# Side-chain requirements of a minibinder for FolE2

A tryptophan lies among the helices of this site on GTP cyclohydrolase FolE2 from *Pseudomonas putida*, in a surface of nonpolar side chains, glutamines and arginines. An 80-residue minibinder directed at this surface was altered by successive mutations.

Target sequence: MTSLTLPDIAAQKHQHATPLAWVGMCGIALPVHFDGRSVAAMADAGVSLEDGSSRGIHMSRLYLSLERLERQSLTPLAIRQILADFLASHEGLSHAAYLRLTFDHLLKRPALVSPLAGWKSYSITVDAKIENGMFHVELSVRVPYSSTCPCSAALARQLIQQQFQADFSGQAINREAVLEWLGSSHGIVATPHSQRSLAEVNVRLGDRLEVLPVTELIDRIEASLGTAVQTAVKRADEQAFALANGQNLMFCEDAARRLHQALQQMDWAKAFKLRVEHAESLHAHDAVAASQWQW

Starting binder: SYFERRKDQLFRDFNNGLFKSAEDFLEEIRELMEETFDAIEEAFENGESEEAIKELYRVLLSLSGAATPEFVEILYNAFR

In silico complex, binder last:
């Protein structure tokens, strides 16, 4: 009679615990010293957990390691030191440590054409890790801008032409009259449709940076796109901005290409990716373009 | 062209905040319009091509946001 219970030698397989890619705390509120001031930041701090043999990580040690950011300027070195502390407090447990910081950066920006200045807030994310001894930092910014839809501009120009024909239908056409008309509110006030737009840029920072190049990155993005969001309040400011924005004709593809070329000039970056979106009032959805370099 | 590069630089300078006021920017626009029209008149006097003169009109009209091919034709024919 063959036995119903043969020894199952294959059932003596080693037990294998699943490694965890990320274990930590999210949404830690802390003050961070950045650009000569204290900013309110949110931190996500975590480590990998190998083999799963440990039931948990040292959450309080992650939190304590972040405290240096209250007194030490937020720099690549400070971030590397925090990540090294994460790994040291989890020696034998973790091969990787992670830190994400999110905060708003305030810049006082002159108006384009008046002596006024205004505060603009920019959403900043710093993603950093040490993984198998390799230090990596990504800087991400979100930058609003304005542009003119090329189709709307074509319609506005037709309306200007029609107004010229109406204004000169019973008048002599001469240099002085044409220059006066073109310089007047009749020639300049054409109002093509303006598009509210957003640039999202992610940059992998090169080695040996001593500072996070946040302001330099934002300045480069705004300069390349041509018409940063304005808070202008006087009539001459409105006229000047309307003319400048009306000359800045961009499909989202044009904006993406212009931004890509500008970002390639950054000698402190290893790689970048970008995404631009144009809010179009005539469509149910936004127009989007994206590109990357060495990402 | 020279005048188109001047126009492009003027708008770049505006976008970079290099003007002290909106009035200064709008005055530079008016001055460039006058210079462009001077170049148009000189081009007619020198017998330059229709295409060259129409390009100058295109730049002139673009300074006020009014450039279309039809408007260029209207002005070219009005001053021919």
């Amino acid at each position: 009679m063959t036995s119903l219970t043969l020894p199952d030698i294959a059932a003596q397989k080693h037990q294998h615990a699943t490694p965890l890619a990320w274990v930590g705390m999210c949404g830690i509120a802390l003050p961070v010293h950045f650009d000569g001031r204290s900013v309110a930041a949110m931190a996500d701090a975590g480590v990998s957990l190998e083999d799963g043999s440990s039931r948990g990580i040292h959450m309080s040690r992650l939190y304590l390691s972040l405290e240096r950011l209250e007194r030490q300027s937020l720099t690549p070195l400070a971030i590397r030191q925090i990540l090294a502390d994460f790994l040291a407090s989890h020696e034998g447990l973790s091969h990787a440590a992670y830190l994400r910081l999110t905060f708003d950066h305030l810049l006082k920006r002159p108006a384009l054409v008046s002596p006024l200045a205004g505060w603009k807030s920019y959403s900043i994310t710093v993603d950093a890790k040490i993984e198998n001894g390799m230090f990596h930092v990504e800087l991400s910014v979100r930058v609003p801008y304005s542009s003119t839809c090329p189709c709307s501009a074509a319609l506005a120009r037709q309306l200007i032409q029609q107004q010229f024909q109406a204004d000169f239908s019973g008048q002599a056409i001469n240099r002085e009259a044409v220059l006066e008309w073109l310089g007047s509110s009749h020639g300049i006030v054409a109002t093509p449709h303006s598009q509210r737009s957003l640039a999202e840029v992610n940059v992998r920072l090169g080695d040996r940076l001593e500072v996070l190049p946040v302001t330099e990155l934002i300045d480069r993005i705004e300069a390349s796109l041509g018409t940063a969001v304005q808070t202008a309040v006087k009539r001459a400011d409105e006229q000047a901005f309307a003319l400048a924005n009306g000359q800045n004709l961009m499909f989202c593809e044009d904006a993406a290409r212009r931004l890509h070329q500008a970002l390639q000039q950054m000698d402190w970056a290893k790689a970048f990716k970008l995404r631009v979106e144009h809010a179009e009032s005539l469509h149910a959805h936004d127009a989007v373009a994206a590109s990357q370099w060495q990402w | 062209s020279y005048f188109e590069r001047r126009k492009d630089q003027l708008f770049r300078d505006f976008n970079n905040g290099l003007f002290k006021s909106a009035e200064d920017f709008l005055e530079e626009i008016r001055e460039l319009m006058e210079e462009t029209f001077d170049a148009i008149e000189e081009a007619f006097e020198n017998g330059e091509s229709e295409e060259a003169i129409k390009e100058l009109y295109r730049v002139l009209l673009s300074l006020s946001g009014a450039a279309t091919p039809e408007f260029v034709e209207i002005l070219y024919n009005a001053f021919r």

All structures and effects on binding were computed by a predictive model, and none was measured. Each variant was compared with the parent sequence, the best design up to that point. Mutated positions belong to the binder, and the residues they contact belong to the target.

## 1. A78→F

A78, in helix 4, rested against the target's I173. For binding, A78→F was predicted to be detrimental. The variant could not be placed confidently on the target, perhaps because a ring needed more room than the methyl group had occupied.

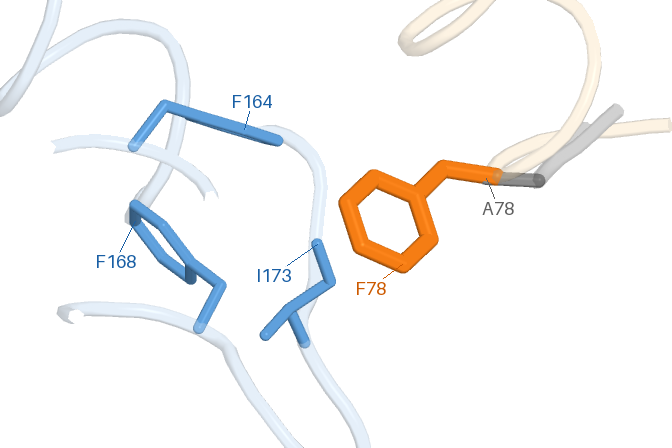
A78→F near F164, F168 and I173, with the old side chain gray, the new one orange and target residues blue. Each close-up shows one of several predicted models, with close polar atoms joined by dashes; the text counts only contacts that most of the models share.

## 2. M33→L

M33, in helix 2, lay against the target's L182. Introduced into this binder, M33→L was a severe setback for predicted binding. No reliable arrangement emerged. Both side chains are nonpolar, so methionine's reach and flexibility may have mattered.

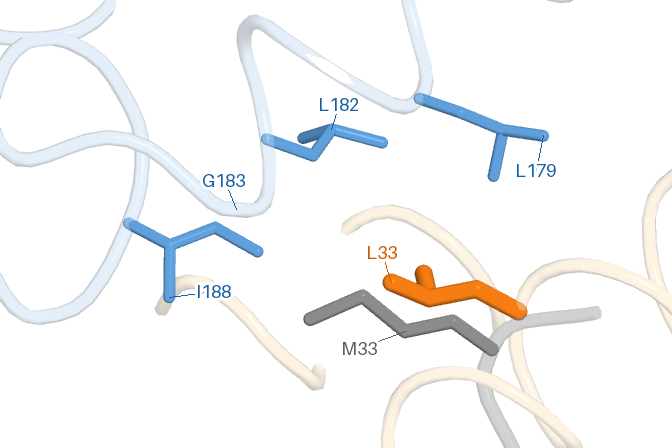
M33→L near target L179, L182 and I188.

## 3. A22→R

A22, in helix 2, contacted V113, A236 and D237. Under A22→R, predicted affinity went down. The binder's position became uncertain. Arginine could in principle pair with the target's aspartate, but was possibly too bulky here.

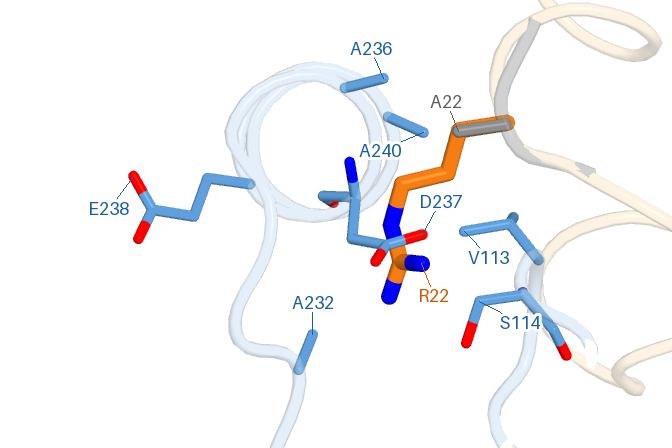
A22→R overlaid on the parent's pose, near target V113, A236 and D237.

## 4. N15→M

N15, in helix 1, lay against G226 and hydrogen-bonded to its backbone. With N15→M in place, the target was predicted to be engaged better than by the parent sequence. Methionine contacted L112, T227 and A244, and burying this largely nonpolar patch probably outweighed the lost hydrogen bond. The mutation was carried forward.

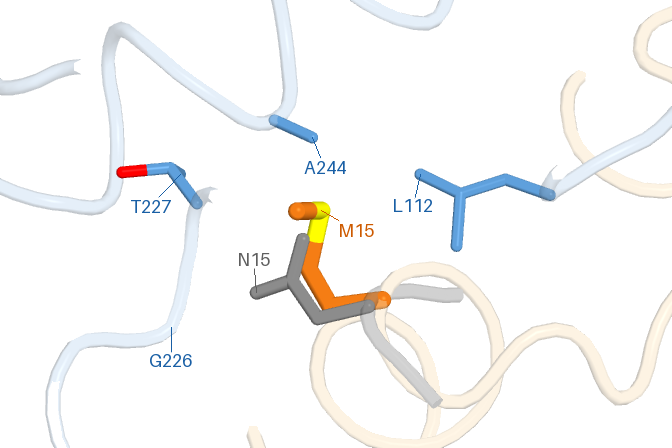
N15→M among target L112, G226, T227 and A244.

## 5. S64→R

S64, in helix 3, sat against L182 and I188. For modelled binding, S64→R was strongly detrimental. No dependable complex was obtained, suggesting that the long, charged side chain was hard to accommodate in this parent sequence.

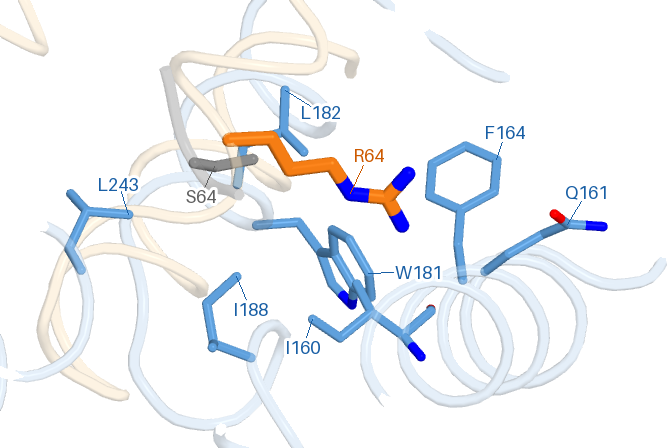
S64→R overlaid on the parent's pose, near target W181, L182 and I188.

## 6. F79→Q

F79, in helix 4, covered I173, N174, R175 and V178. Replacing it with glutamine was a setback for predicted binding. Q79 made no persistent contact, and the binder's F71 lost the target's Q161. A polar amide apparently could not replace the ring's broad nonpolar face.

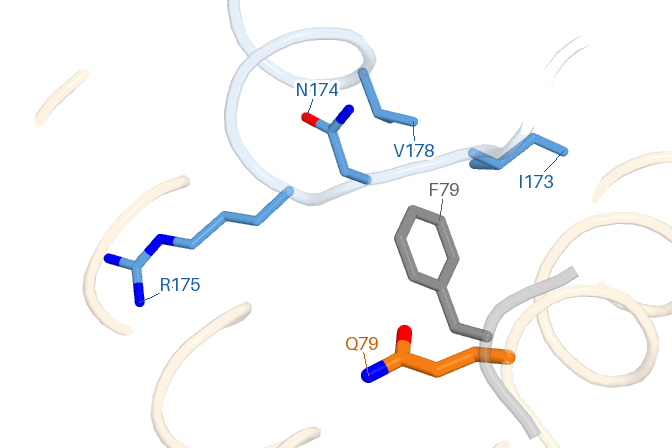
F79→Q beside target I173, N174, R175 and V178.

## 7. F25→I

F25, in helix 2, touched A240. Under F25→I, computed affinity fell steeply. The model found no convincing placement. So modest a contact hardly explained the loss, and the ring may also have supported the binder's fold.

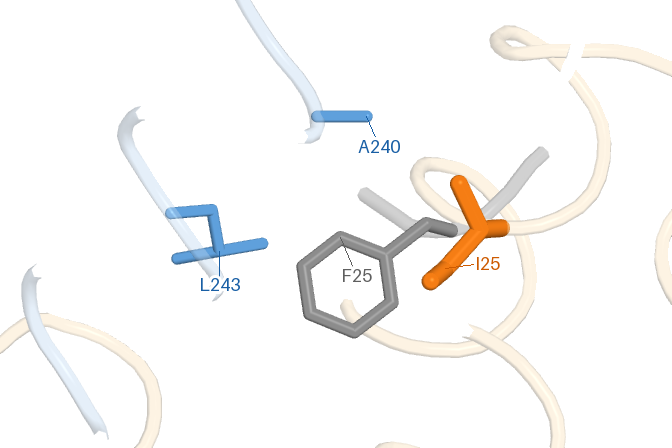
F25→I near target A240 and L243.

## 8. F14→L

F14, in helix 1, spanned L112, V113, A240, F241 and A244. With F14→L in place, modelled engagement was worse than for the parent sequence. Leucine retained only A240, and the binder's M15, A22 and E23 also lost contacts. Binder F25 gained L243 and binder G65 formed a backbone hydrogen bond to R157, but in this background these gains seemingly fell short.

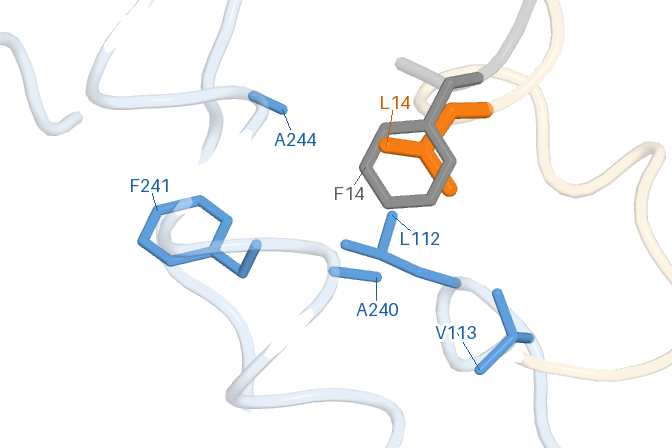
F14→L among target L112, V113, A240, F241 and A244.

## 9. L63→Q and S64→R

In helix 3, L63 grazed L243, while S64 sat against L182 and I188. For binding, the pair was predicted to be beneficial. Q63 still only brushed L243, but R64 lay against L182 and G183 and hydrogen-bonded to the L182 backbone. Elsewhere, binder E23 gained a salt bridge to K234 and binder L75 reached V178.

Since S64→R alone had fared badly in the same parent sequence, Q63 presumably helped accommodate the arginine, although the contacts did not show how. L63→Q was never tested alone. Both mutations were carried forward.

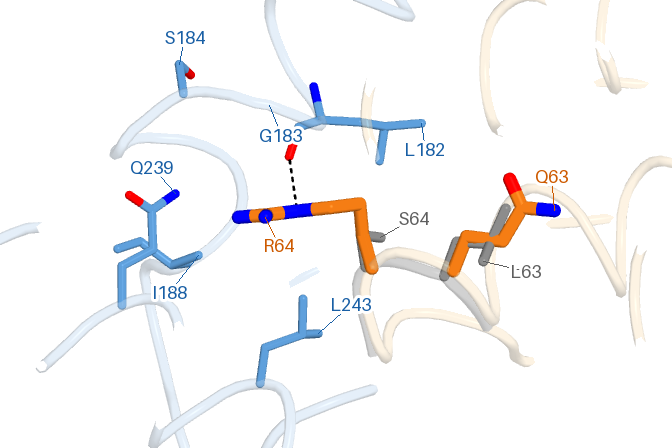
L63→Q and S64→R near target L182, G183, I188 and L243.

## 10. F3→Y

F3, in helix 1, had no lasting contact with the target. Introduced into this binder, F3→Y was a roughly neutral change for predicted binding. Tyrosine likewise stayed clear, so its hydroxyl probably had little to act on. The parent sequence was retained.

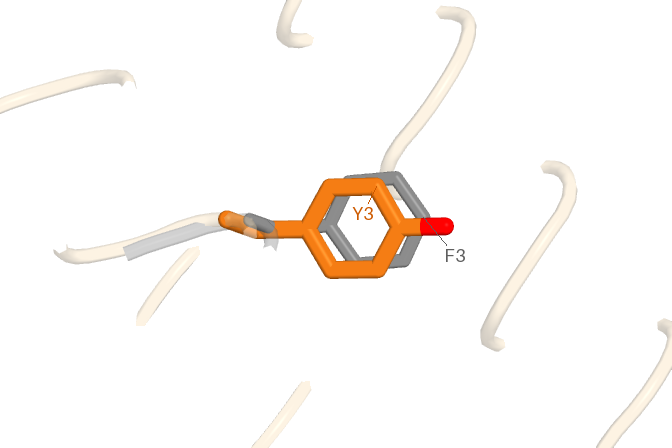
F3→Y, with no target residue close enough to draw.

## 11. F14→Y and T68→A

F14 occupied the patch around V113 and F241, while T68, in a loop, lay against R157 and hydrogen-bonded to Q161. Under the two mutations, expected affinity dropped sharply. The complex was no longer modelled with confidence. Alanine cannot make threonine's side-chain hydrogen bond, and tyrosine brought a hydroxyl to a nonpolar patch, but their effects could not be separated.

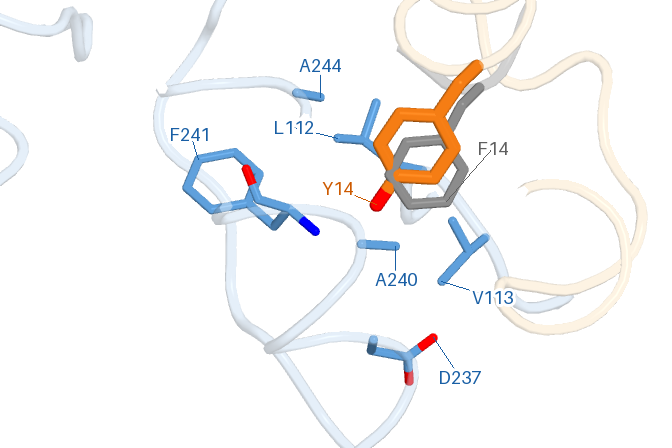
F14→Y near target L112, V113, A240 and F241.

## 12. K20→S and F37→M

K20, in a loop, skimmed V113 and S114, and F37, in helix 2, rested on R175 and L179. With both mutations in place, the target was predicted to be engaged far worse than by the parent sequence. M37 kept the same partners and S20 still grazed V113, while the binder's F14 lost F241 and its E23 lost the K234 salt bridge. These shifts did not clearly explain so large a decline, and neither mutation could be singled out.

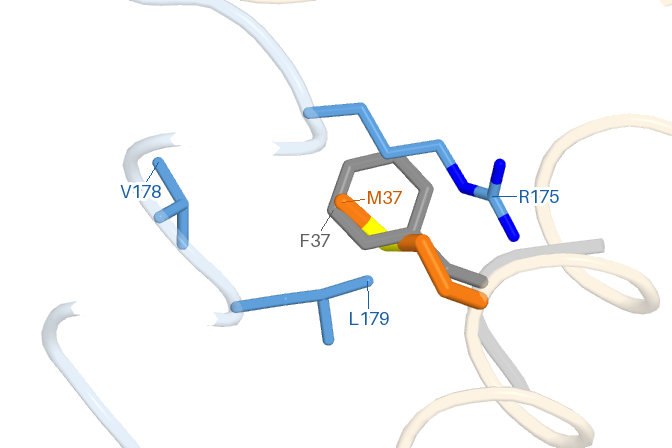
F37→M beside target R175, V178 and L179.

## 13. K7→D

K7, in helix 1, made only glancing contact with Q247. For binding, K7→D was computed to be highly detrimental. No trustworthy placement remained. The slight original contact did not account for this, though the reversed charge or aspartate's poor helix propensity might have.

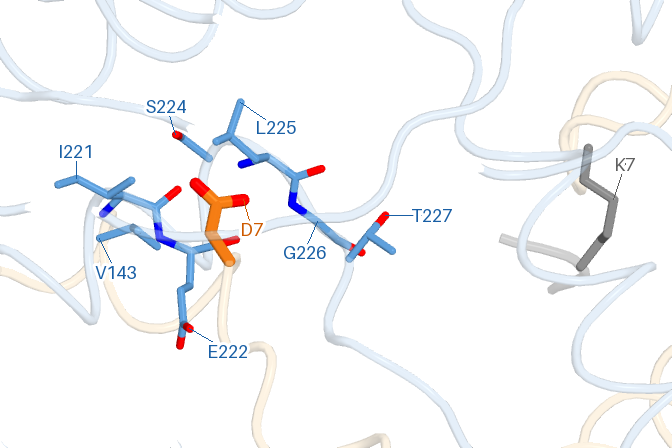
K7→D overlaid on the parent's pose, near target E222, L225 and G226.

## 14. F14→Y and I74→F

F14 lay in the V113 and F241 patch, and I74, in helix 4, met F164 and Q165. Introduced together, the mutations were a setback for modelled binding. Y14 kept the patch except for V113, and F74 exchanged Q165 for I173. The binder's E23 lost its salt bridge, and its S62 lost a backbone hydrogen bond to Q247. Either enlarged side chain may have shifted the binder.

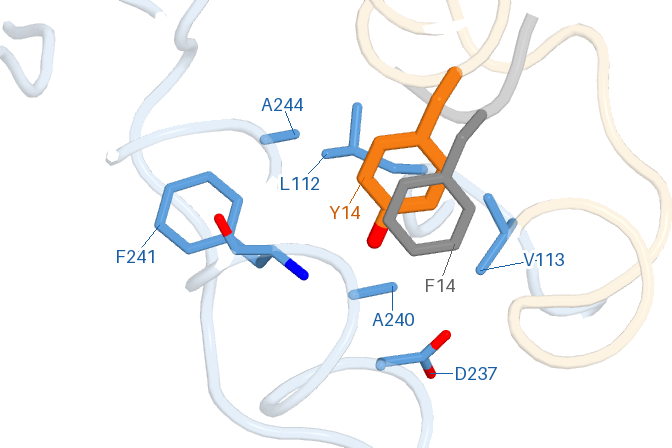
F14→Y near target V113, D237, F241 and A244.

## 15. K20→R

K20 lay at the fringe of the interface, brushing V113 and S114. Under K20→R, predicted affinity held about steady. Arginine preserved the charge and formed no stable contact, as might suit a peripheral position. The parent sequence was unchanged.

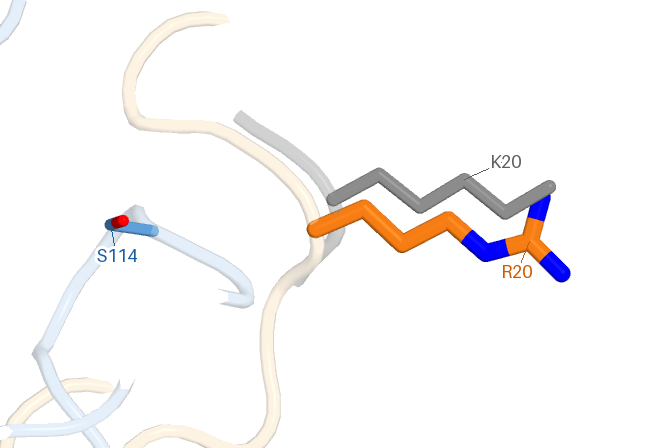
K20→R near target S114.

## 16. F14→L

F14 still spanned L112, V113, A240, F241 and A244, now in a binder carrying Q63 and R64. With F14→L in place, the target was predicted to be engaged far better than by the parent sequence. Leucine again touched only A240, but the binder's M15 kept A244 and gained F241, while its F25 and L26 reached L243. Binder A22 and E23 lost contacts, including the salt bridge.

The smaller side chain may have let its neighbours settle closer. The contrast with variant 8 suggested that this benefit depended on the helix 3 mutations. L14 was carried forward.

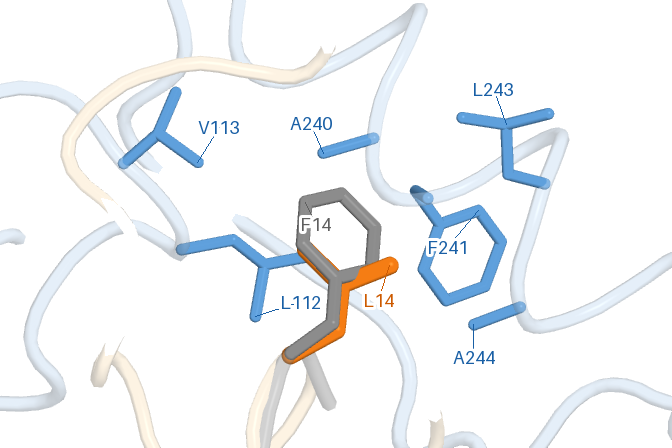
F14→L near target A240, F241, L243 and A244.

## 17. M15→K and T68→S

M15 contacted L112, T227, F241 and A244, and T68 retained R157 and its hydrogen bond to Q161. For predicted binding, the pair was severely detrimental. The binder could not be positioned reliably. Lysine would bring charge into a nonpolar patch, and serine lacks threonine's methyl group, so either may have contributed.

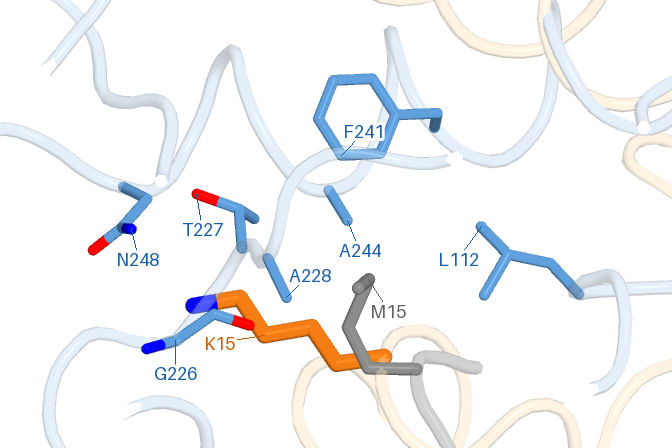
M15→K overlaid on the parent's pose, near target L112, T227, F241 and A244.

## The final design and the preferences of the site

The best design was variant 16, carrying F14→L, N15→M, L63→Q and S64→R. It had a confidently modelled interface and was predicted to bind far better than the starting binder.

Final binder: SYFERRKDQLFRDLMNGLFKSAEDFLEEIRELMEETFDAIEEAFENGESEEAIKELYRVLLSQRGAATPEFVEILYNAFR

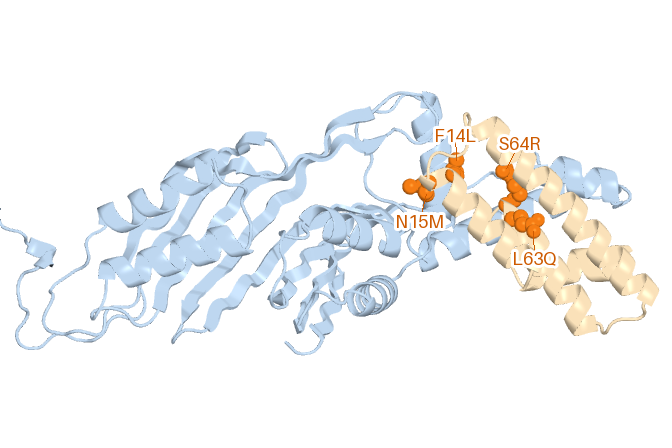
The final complex, with the target pale blue, the binder pale orange and side chains differing from the start as orange spheres.

The predictions favored nonpolar coverage of the target's L112 and A240 to A244, supplied by binder F11, L14, M15, F25 and L26. Methionine was preferred to asparagine at 15, whereas leucine at 14 was favored only alongside Q63 and R64. Around the target's L182, the model favored flexible M33 and, provided Q63 accompanied it, an arginine at 64 that hydrogen-bonded to the target backbone.

Binder F71, I74, L75, A78 and F79 covered the region of the target's F164, I173, V178 and W181, with a small residue preferred at 78 and a ring at 79. The target's R175 was met by binder F37 and by salt bridges from D38 and E41, and its Q161 by binder T68, although none of these binder positions was varied alone.

The predictions argued against bulk at binder positions 22 and 78, branched aliphatic replacements at 25 and 33, aspartate at 7 and glutamine at 79. They also showed that a mutation disfavored in one background could be favored in another.